Minibinder variants against an archaeal L-threonylcarbamoyladenylate synthase

Target, L-threonylcarbamoyladenylate synthase from Archaea: MSDVMTIITDEQIAYIKNGGVVAYPTSTLPGLGCIPTKEGLDTLFALKSRSSDKPVSLGVASLEQVVDLVEIDSRVIEFVEAFPRGSLTVIYPAKKTLDARLGGDAIAIRVFEHPAARALSEAVGPVTATSANEAGEEPASNVAEAAADLGLPDIAIITGKRATGPGSTFVKIDLSSDEPLVTIMREGIVPSRDVVTWWKNRH

Starting binder: MDEEERRAIRRFLGGAPDQLEEAIRELRGEGPETLEELAEAFLRRALELMRIDPDRWQFYARAYIAARRQIKRERR

Backbone model:
Amino acid sequence: MSDVMTIITDEQIAYIKNGGVVAYPTSTLPGLGCIPTKEGLDTLFALKSRSSDKPVSLGVASLEQVVDLVEIDSRVIEFVEAFPRGSLTVIYPAKKTLDARLGGDAIAIRVFEHPAARALSEAVGPVTATSANEAGEEPASNVAEAAADLGLPDIAIITGKRATGPGSTFVKIDLSSDEPLVTIMREGIVPSRDVVTWWKNRH
Amino acid sequence: MDEEERRAIRRFLGGAPDQLEEAIRELRGEGPETLEELAEAFLRRALELMRIDPDRWQFYARAYIAARRQIKRERR
């Protein structure tokens, strides 16, 4: 029995699987997603007018979806679970070098909270997780409006409850030495101090 | 569709100009006269090809997007 609030149609699944780019709701700002193939990334970067040396994140319903792609330290799992789901984007070391537009050896991953974003990733696997706006512009909080601003067709609109607010907090954690080195790449909904305090108090 | 609109679409596509002109030629018998009508024709063609011909579908999908973005710029 399908949930009419978060139905992703067979046509939308085919669209995405063939390299289409979708706009979808998240617990913060609308996301812009494709399966991270060359074709999907080509379209996505053109849509955003984004330089190829500025990688985008992946989004997943759970970290299990990426265990074959990245190294996941148990301390990072504890960190991610200590904050509201969807509020963090964390960089993980790649097991094998991926497309430079995904970060190459250092892959940013967000675990989705929004039911529509989770359903998307469950249906098609990991998808890109970047704001649904052209570079230098403010994202619309309404997914349909964000899609229209980018020139996306109606099939590209994933329906779901609207959310607003700053995006996820983007964190890099270097565990190569005994003391973790924590870098806040972009402060979002989780304040930088809360991230730093968590790692300082973790022992 | 005028020369300025063609130039803007070609810039977004980043591809050879022959592909856009061939696509317009293929759609000529369908009657689109304005950029808006051409955009709808691009989308219709993309959706027809989606499960059949991935390379051609992606071109038309991107052409639709380029046309919509140009329409938005012209309304400003």

All structures here are computed rather than measured, so every effect on binding is a prediction too.

1. With Q58N, is binding to the target tightened or loosened? Result: Greatly loosened, by prediction, so the starting design remains the incumbent. The binder's Gln58, on helix 4, hydrogen-bonds to the backbone of target Asn18 and rests against target Glu39. With asparagine, no reliable bound arrangement emerges. It may be too short for that bond and too polar to offer useful packing instead.

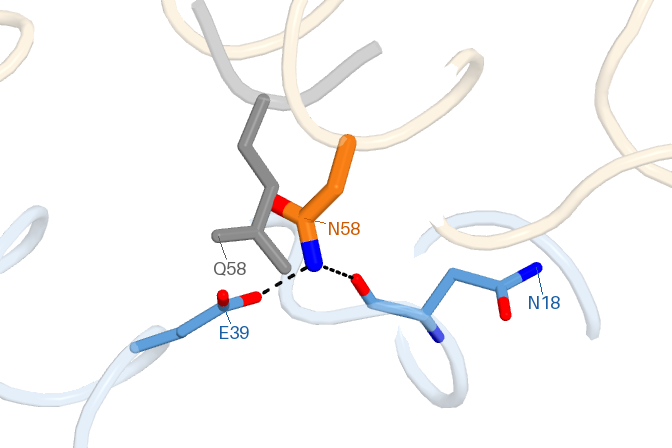
Q58N, with the old side chain in gray, the new one in orange and target Asn18 and Glu39 in blue. Each close-up shows one of several predicted models, with close polar atoms joined by dashes; the text counts only contacts that most of the models share.

2. Is R69V something I'd regret ordering, binding-wise? Result: Probably; predicted binding gets far worse, and the incumbent stays. Binder Arg69, on helix 4, forms a salt bridge with target Glu134 and a hydrogen bond to the backbone of target Leu47. The candidate cannot be placed with confidence, perhaps because valine lacks the reach to make substitute contacts.

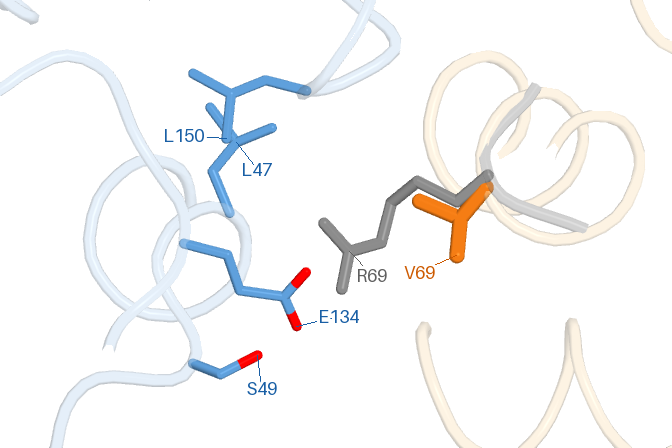
R69V laid onto the earlier pose, near target Leu47, Ser49, Glu134 and Leu150.

3. Does W57L+I65M damage binding to the target? Result: It does; modelled binding suffers badly, and neither replacement is kept. On binder helix 4, Trp57 covers target Tyr15, Asn18 and Gly20, while Ile65 meets target Leu47 and Gly151. The candidate has no dependable docking position, and the loss cannot be assigned to either replacement alone.

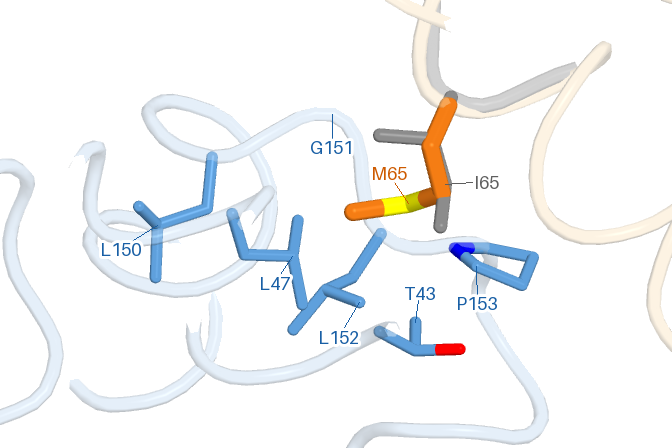
I65M laid onto the earlier pose, near target Leu47, Gly151 and Leu152.

4. With R62I, is binding tightened or loosened? Result: Much loosened, by the look of the model, so the incumbent stands. Binder Arg62, on helix 4, lies against target Thr43, whereas isoleucine leaves the whole complex uncertain. A branched hydrocarbon may suit this polar patch less well than a flexible side chain that can donate hydrogen bonds.

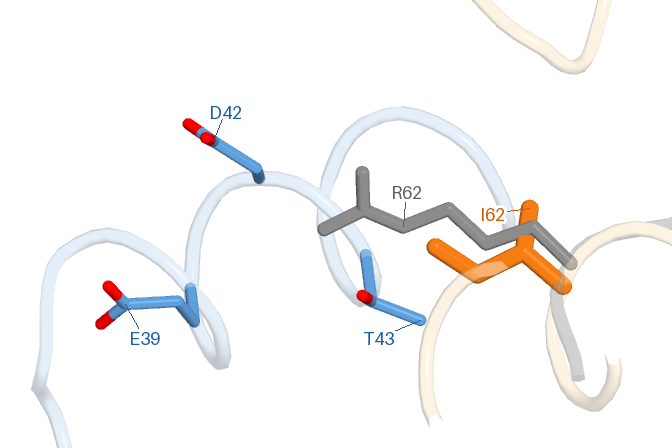
R62I beside target Glu39, Asp42 and Thr43.

5. Would I regret ordering W57I? Result: Probably; expected binding falls steeply, and the candidate is dropped. Binder Trp57 spreads its rings over target Tyr15, Asn18 and Gly20 and hydrogen-bonds to the Asn18 backbone. Isoleucine yields no convincing complex, suggesting that this surface prefers a flat aromatic face.

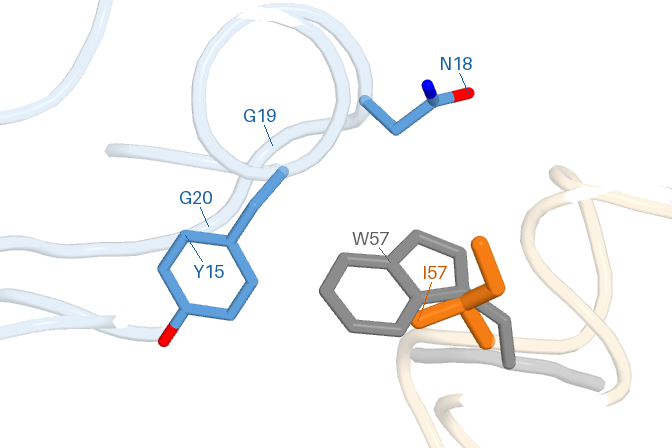
W57I laid onto the earlier pose, near target Tyr15, Asn18 and Gly20.

6. Does P54K damage binding? Result: It doesn't; predicted binding improves, and this candidate becomes the incumbent. Binder Pro54, early in helix 4, has no lasting contact with the target. Lys54 reaches target Glu39 and forms a salt bridge, a charge pairing that plausibly explains the gain. Binder Arg69 also adds packing against target Glu134 and a hydrogen bond to the backbone of target Leu150.

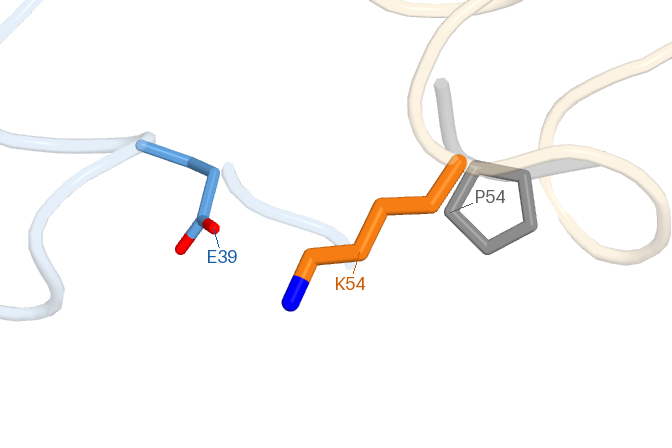
P54K beside target Glu39.

7. With F12A, is binding tightened or loosened? Result: Sharply loosened in the prediction, so the incumbent holds. Binder Phe12 extends from helix 1 onto target Ala46 and Leu47. With alanine, the binder finds no settled position, probably because a methyl group cannot cover this hydrophobic patch.

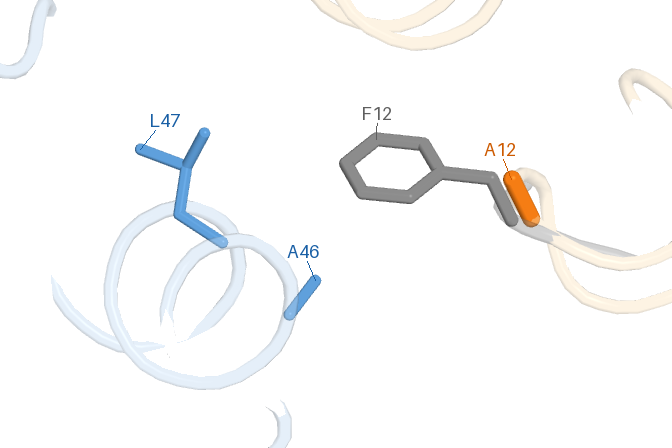
F12A laid onto the earlier pose, near target Ala46 and Leu47.

8. Is K72E something I'd regret ordering? Result: Probably; computed binding gets far worse, and the lysine stays. Binder Lys72, on helix 4, lies against target Asp149 in a salt bridge. Glutamate would put two negative charges together, a likely reason that no trustworthy complex appears.

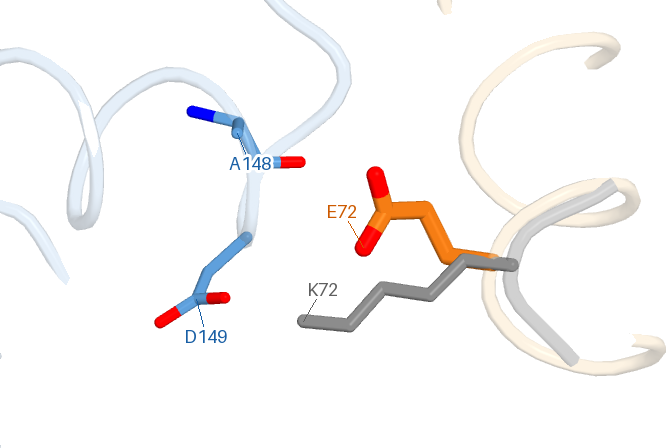
K72E laid onto the earlier pose, near target Ala148 and Asp149.

9. Does Q58I damage binding to the target? Result: It doesn't; modelled binding improves, and Q58I joins P54K in the incumbent. Binder Ile58 gives up glutamine's hydrogen bond to target Asn18 and only grazes target Gly19 and Thr43. Binder Arg62 and Arg69 also lose their packing against target Thr43 and Glu134, respectively. These contacts do not explain the gain.

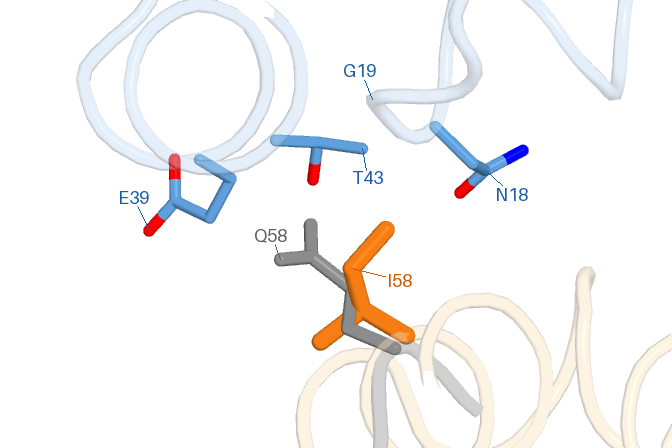
Q58I among target Asn18, Gly19, Glu39 and Thr43.

10. With R69L, is binding tightened or loosened? Result: Seemingly neither, by prediction, and the incumbent is retained. Binder Leu69 gives up the salt bridge to target Glu134 and both backbone hydrogen bonds, but nestles against target Leu150 and Gly151. Binder Ile58 also settles onto target Gly19. Nonpolar packing may offset the lost polar contacts.

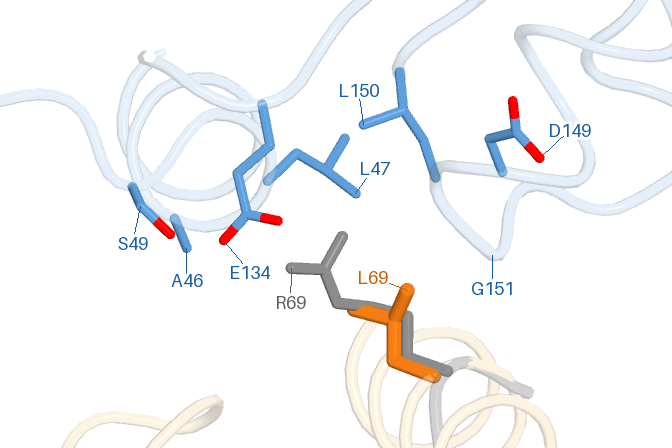
R69L near target Leu47, Glu134, Leu150 and Gly151.

11. Would I regret ordering R69A, binding-wise? Result: Probably; predicted binding drops heavily, so the arginine remains. Binder Arg69 links target Leu47, Glu134 and Leu150, and with alanine the binder's placement becomes unreliable. Alanine offers neither arginine's polar bonds nor leucine's packing, and this incumbent seems to need one or the other.

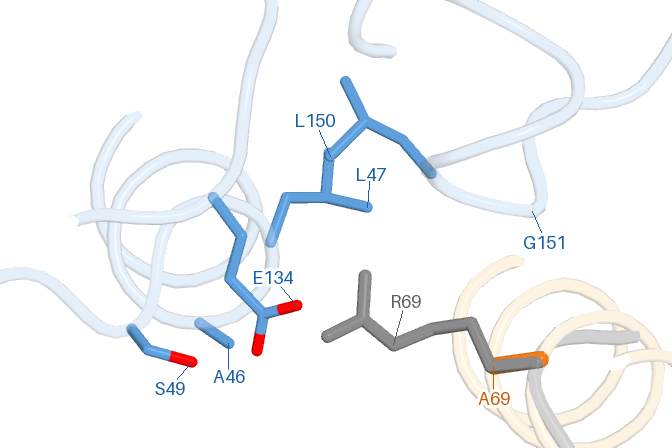
R69A laid onto the earlier pose, near target Leu47, Glu134 and Leu150.

12. Does R10E+W57F damage binding? Result: It doesn't; computed binding improves, and both replacements enter the incumbent. Binder Phe57 still covers target Tyr15, Asn18 and Gly20, though without tryptophan's hydrogen bond. Binder position 10, on helix 1, makes no persistent contact before or after. Elsewhere, binder Leu47 gains packing against target Ile155, as does binder Ile58 against target Gly19, while binder Met50 trades packing on target Asn18 for a backbone hydrogen bond. The smaller ring might allow a closer fit, but neither replacement can be credited alone.

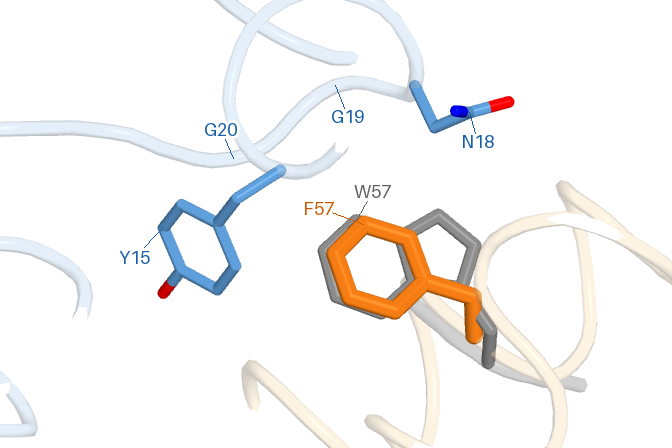
W57F beside target Tyr15, Asn18, Gly19 and Gly20.

13. With R69A in this incumbent, is binding tightened or loosened? Result: Apparently neither, in the model, and the replacement is not kept. Binder Ala69 loses all of arginine's steady contacts, while binder Arg51 gains a hydrogen bond to the backbone of target Asp10 and binder Arg62 leans on target Thr43 again. The contrast with candidate 11 suggests that R10E+W57F makes the interface less dependent on position 69.

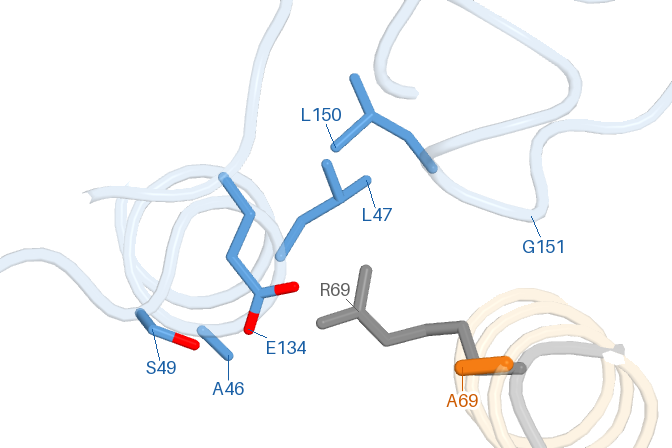
R69A near target Leu47, Glu134, Leu150 and Gly151.

14. Is L43V+R69E something I'd regret ordering? Result: Probably; expected binding gets much worse, and the incumbent stays. Binder Leu43, on helix 3, touches target Pro153, and binder Arg69 pairs with target Glu134. The candidate gives no credible complex. Valine may fall short of the proline and glutamate may repel Glu134, but the two effects cannot be separated.

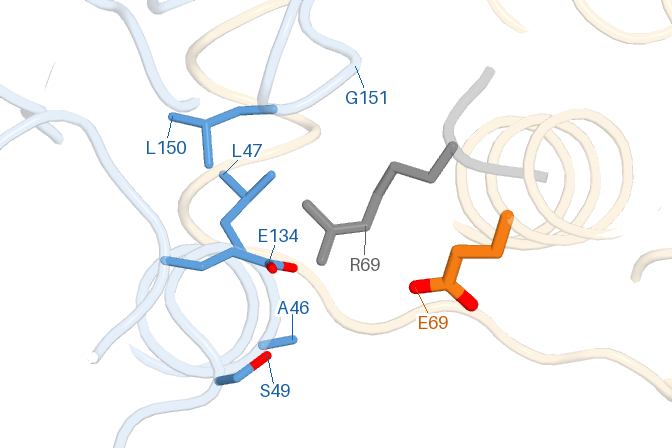
R69E laid onto the earlier pose, near target Leu47, Glu134 and Leu150.

15. Does I58L+R69D damage binding to the target? Result: It does; predicted binding suffers severely, and the pair is discarded. In the incumbent, Ile58 rests on target Gly19 and Glu39 and Arg69 bridges to target Glu134, but the candidate's contacts are uncertain. Leucine is a mild change, whereas aspartate brings negative charge toward Glu134 and nearby backbone carbonyls, making it the likelier cause.

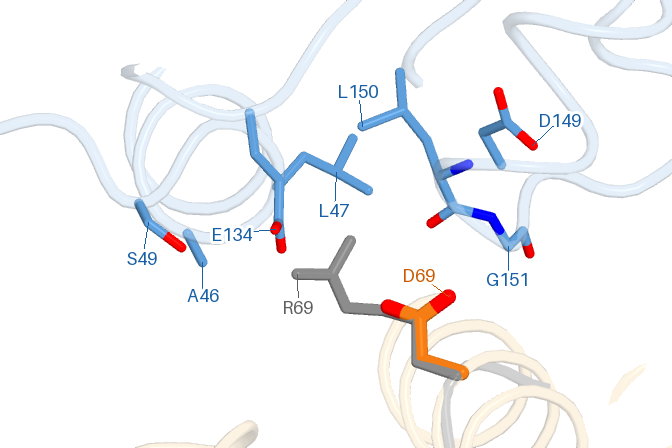
R69D laid onto the earlier pose, near target Leu47, Glu134, Asp149 and Leu150.

16. With F12M+F57N, is binding tightened or loosened? Result: Greatly loosened, going by the model, so both phenylalanines stay. Binder Phe12 covers target Ala46 and Leu47, and binder Phe57 covers target Tyr15, Asn18 and Gly20. Without these rings, no clear binding mode is found. Either loss could be responsible, or both.

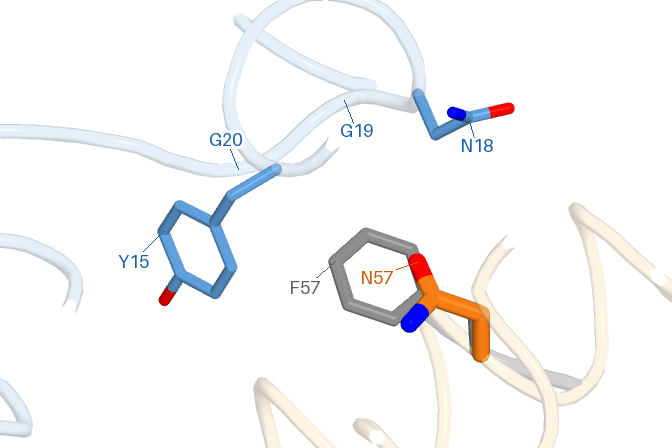
F57N laid onto the earlier pose, near target Tyr15, Asn18 and Gly20.

17. Would I regret ordering M50F+R51P? Result: Probably; computed binding gets far worse, and the incumbent holds. On binder helix 3, Phe50 contacts target Ala14, Tyr15 and Asn18 but lacks Met50's backbone hydrogen bond. Binder Pro51 loses arginine's salt bridge to target Glu11 and its contact with target Ala14, and binder Arg69 loses its hydrogen bond to target Leu150. Proline may also distort the helix, though its share of the loss is not isolated.

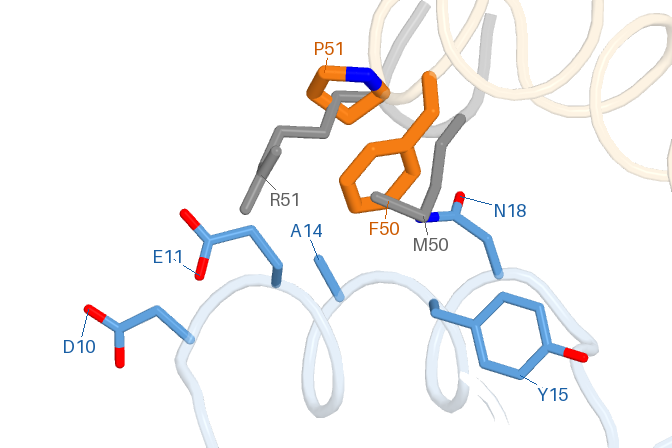
M50F+R51P beside target Glu11, Ala14, Tyr15 and Asn18.

18. Does I58L alone damage binding? Result: It doesn't; predicted binding is stable, and the incumbent is unchanged. Binder Leu58 lies against target Gly19 and Glu39 just as isoleucine does, so either hydrophobic shape seems to fit. This points to R69D as the source of the loss in candidate 15.

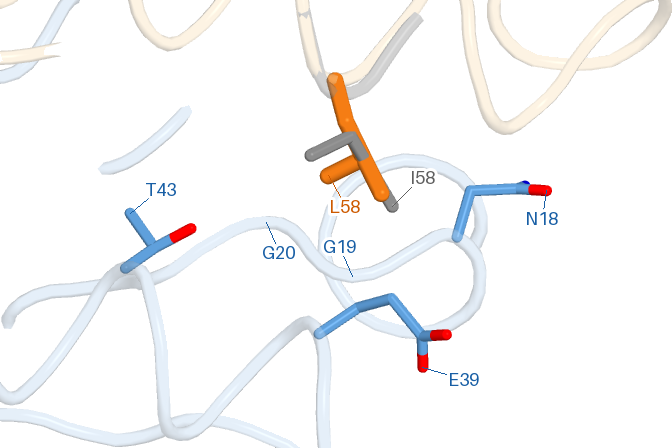
I58L near target Gly19, Glu39 and Thr43.

The best design overall is candidate 12, which carries R10E+P54K+W57F+Q58I. It is predicted to bind far better than the start, and its interface is modelled with confidence.

Final binder: MDEEERRAIERFLGGAPDQLEEAIRELRGEGPETLEELAEAFLRRALELMRIDKDRFIFYARAYIAARRQIKRERR

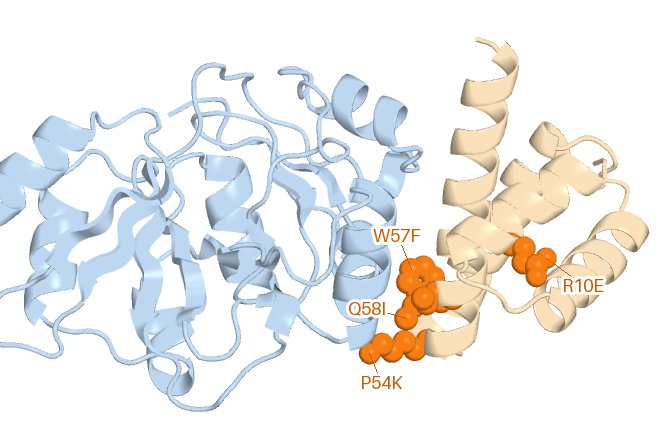
The whole final complex, with the target pale blue, the binder pale orange and the side chains that differ from the start as orange spheres.

Against this target, the predictions favor aromatic rings at two binder positions: Phe12 over target Ala46 and Leu47, and Phe57 over target Tyr15, Asn18 and Gly20. Binder position 58 does best with isoleucine or leucine. Binder Leu43, Leu47, Met50, Tyr64, Ile65 and Arg68 supply further packing, though none is tested alone.

They also favor long, positively charged binder side chains: Lys72 at target Asp149, Arg62 at target Glu39 and Thr43, and probably Arg51 at target Glu11. Binder Lys54 is preferred to proline, although in the final model it rests on target Asn18 instead of pairing with Glu39. Binder position 69 accepts arginine or leucine, and tolerates alanine only once R10E+W57F is present.

The predictions argue against alanine at binder position 12, a nonaromatic residue at 57, asparagine at 58, isoleucine at 62, valine at 69 in the starting design, the pair M50F+R51P, and negative charge at 69 or 72, where the target presents acidic side chains of its own.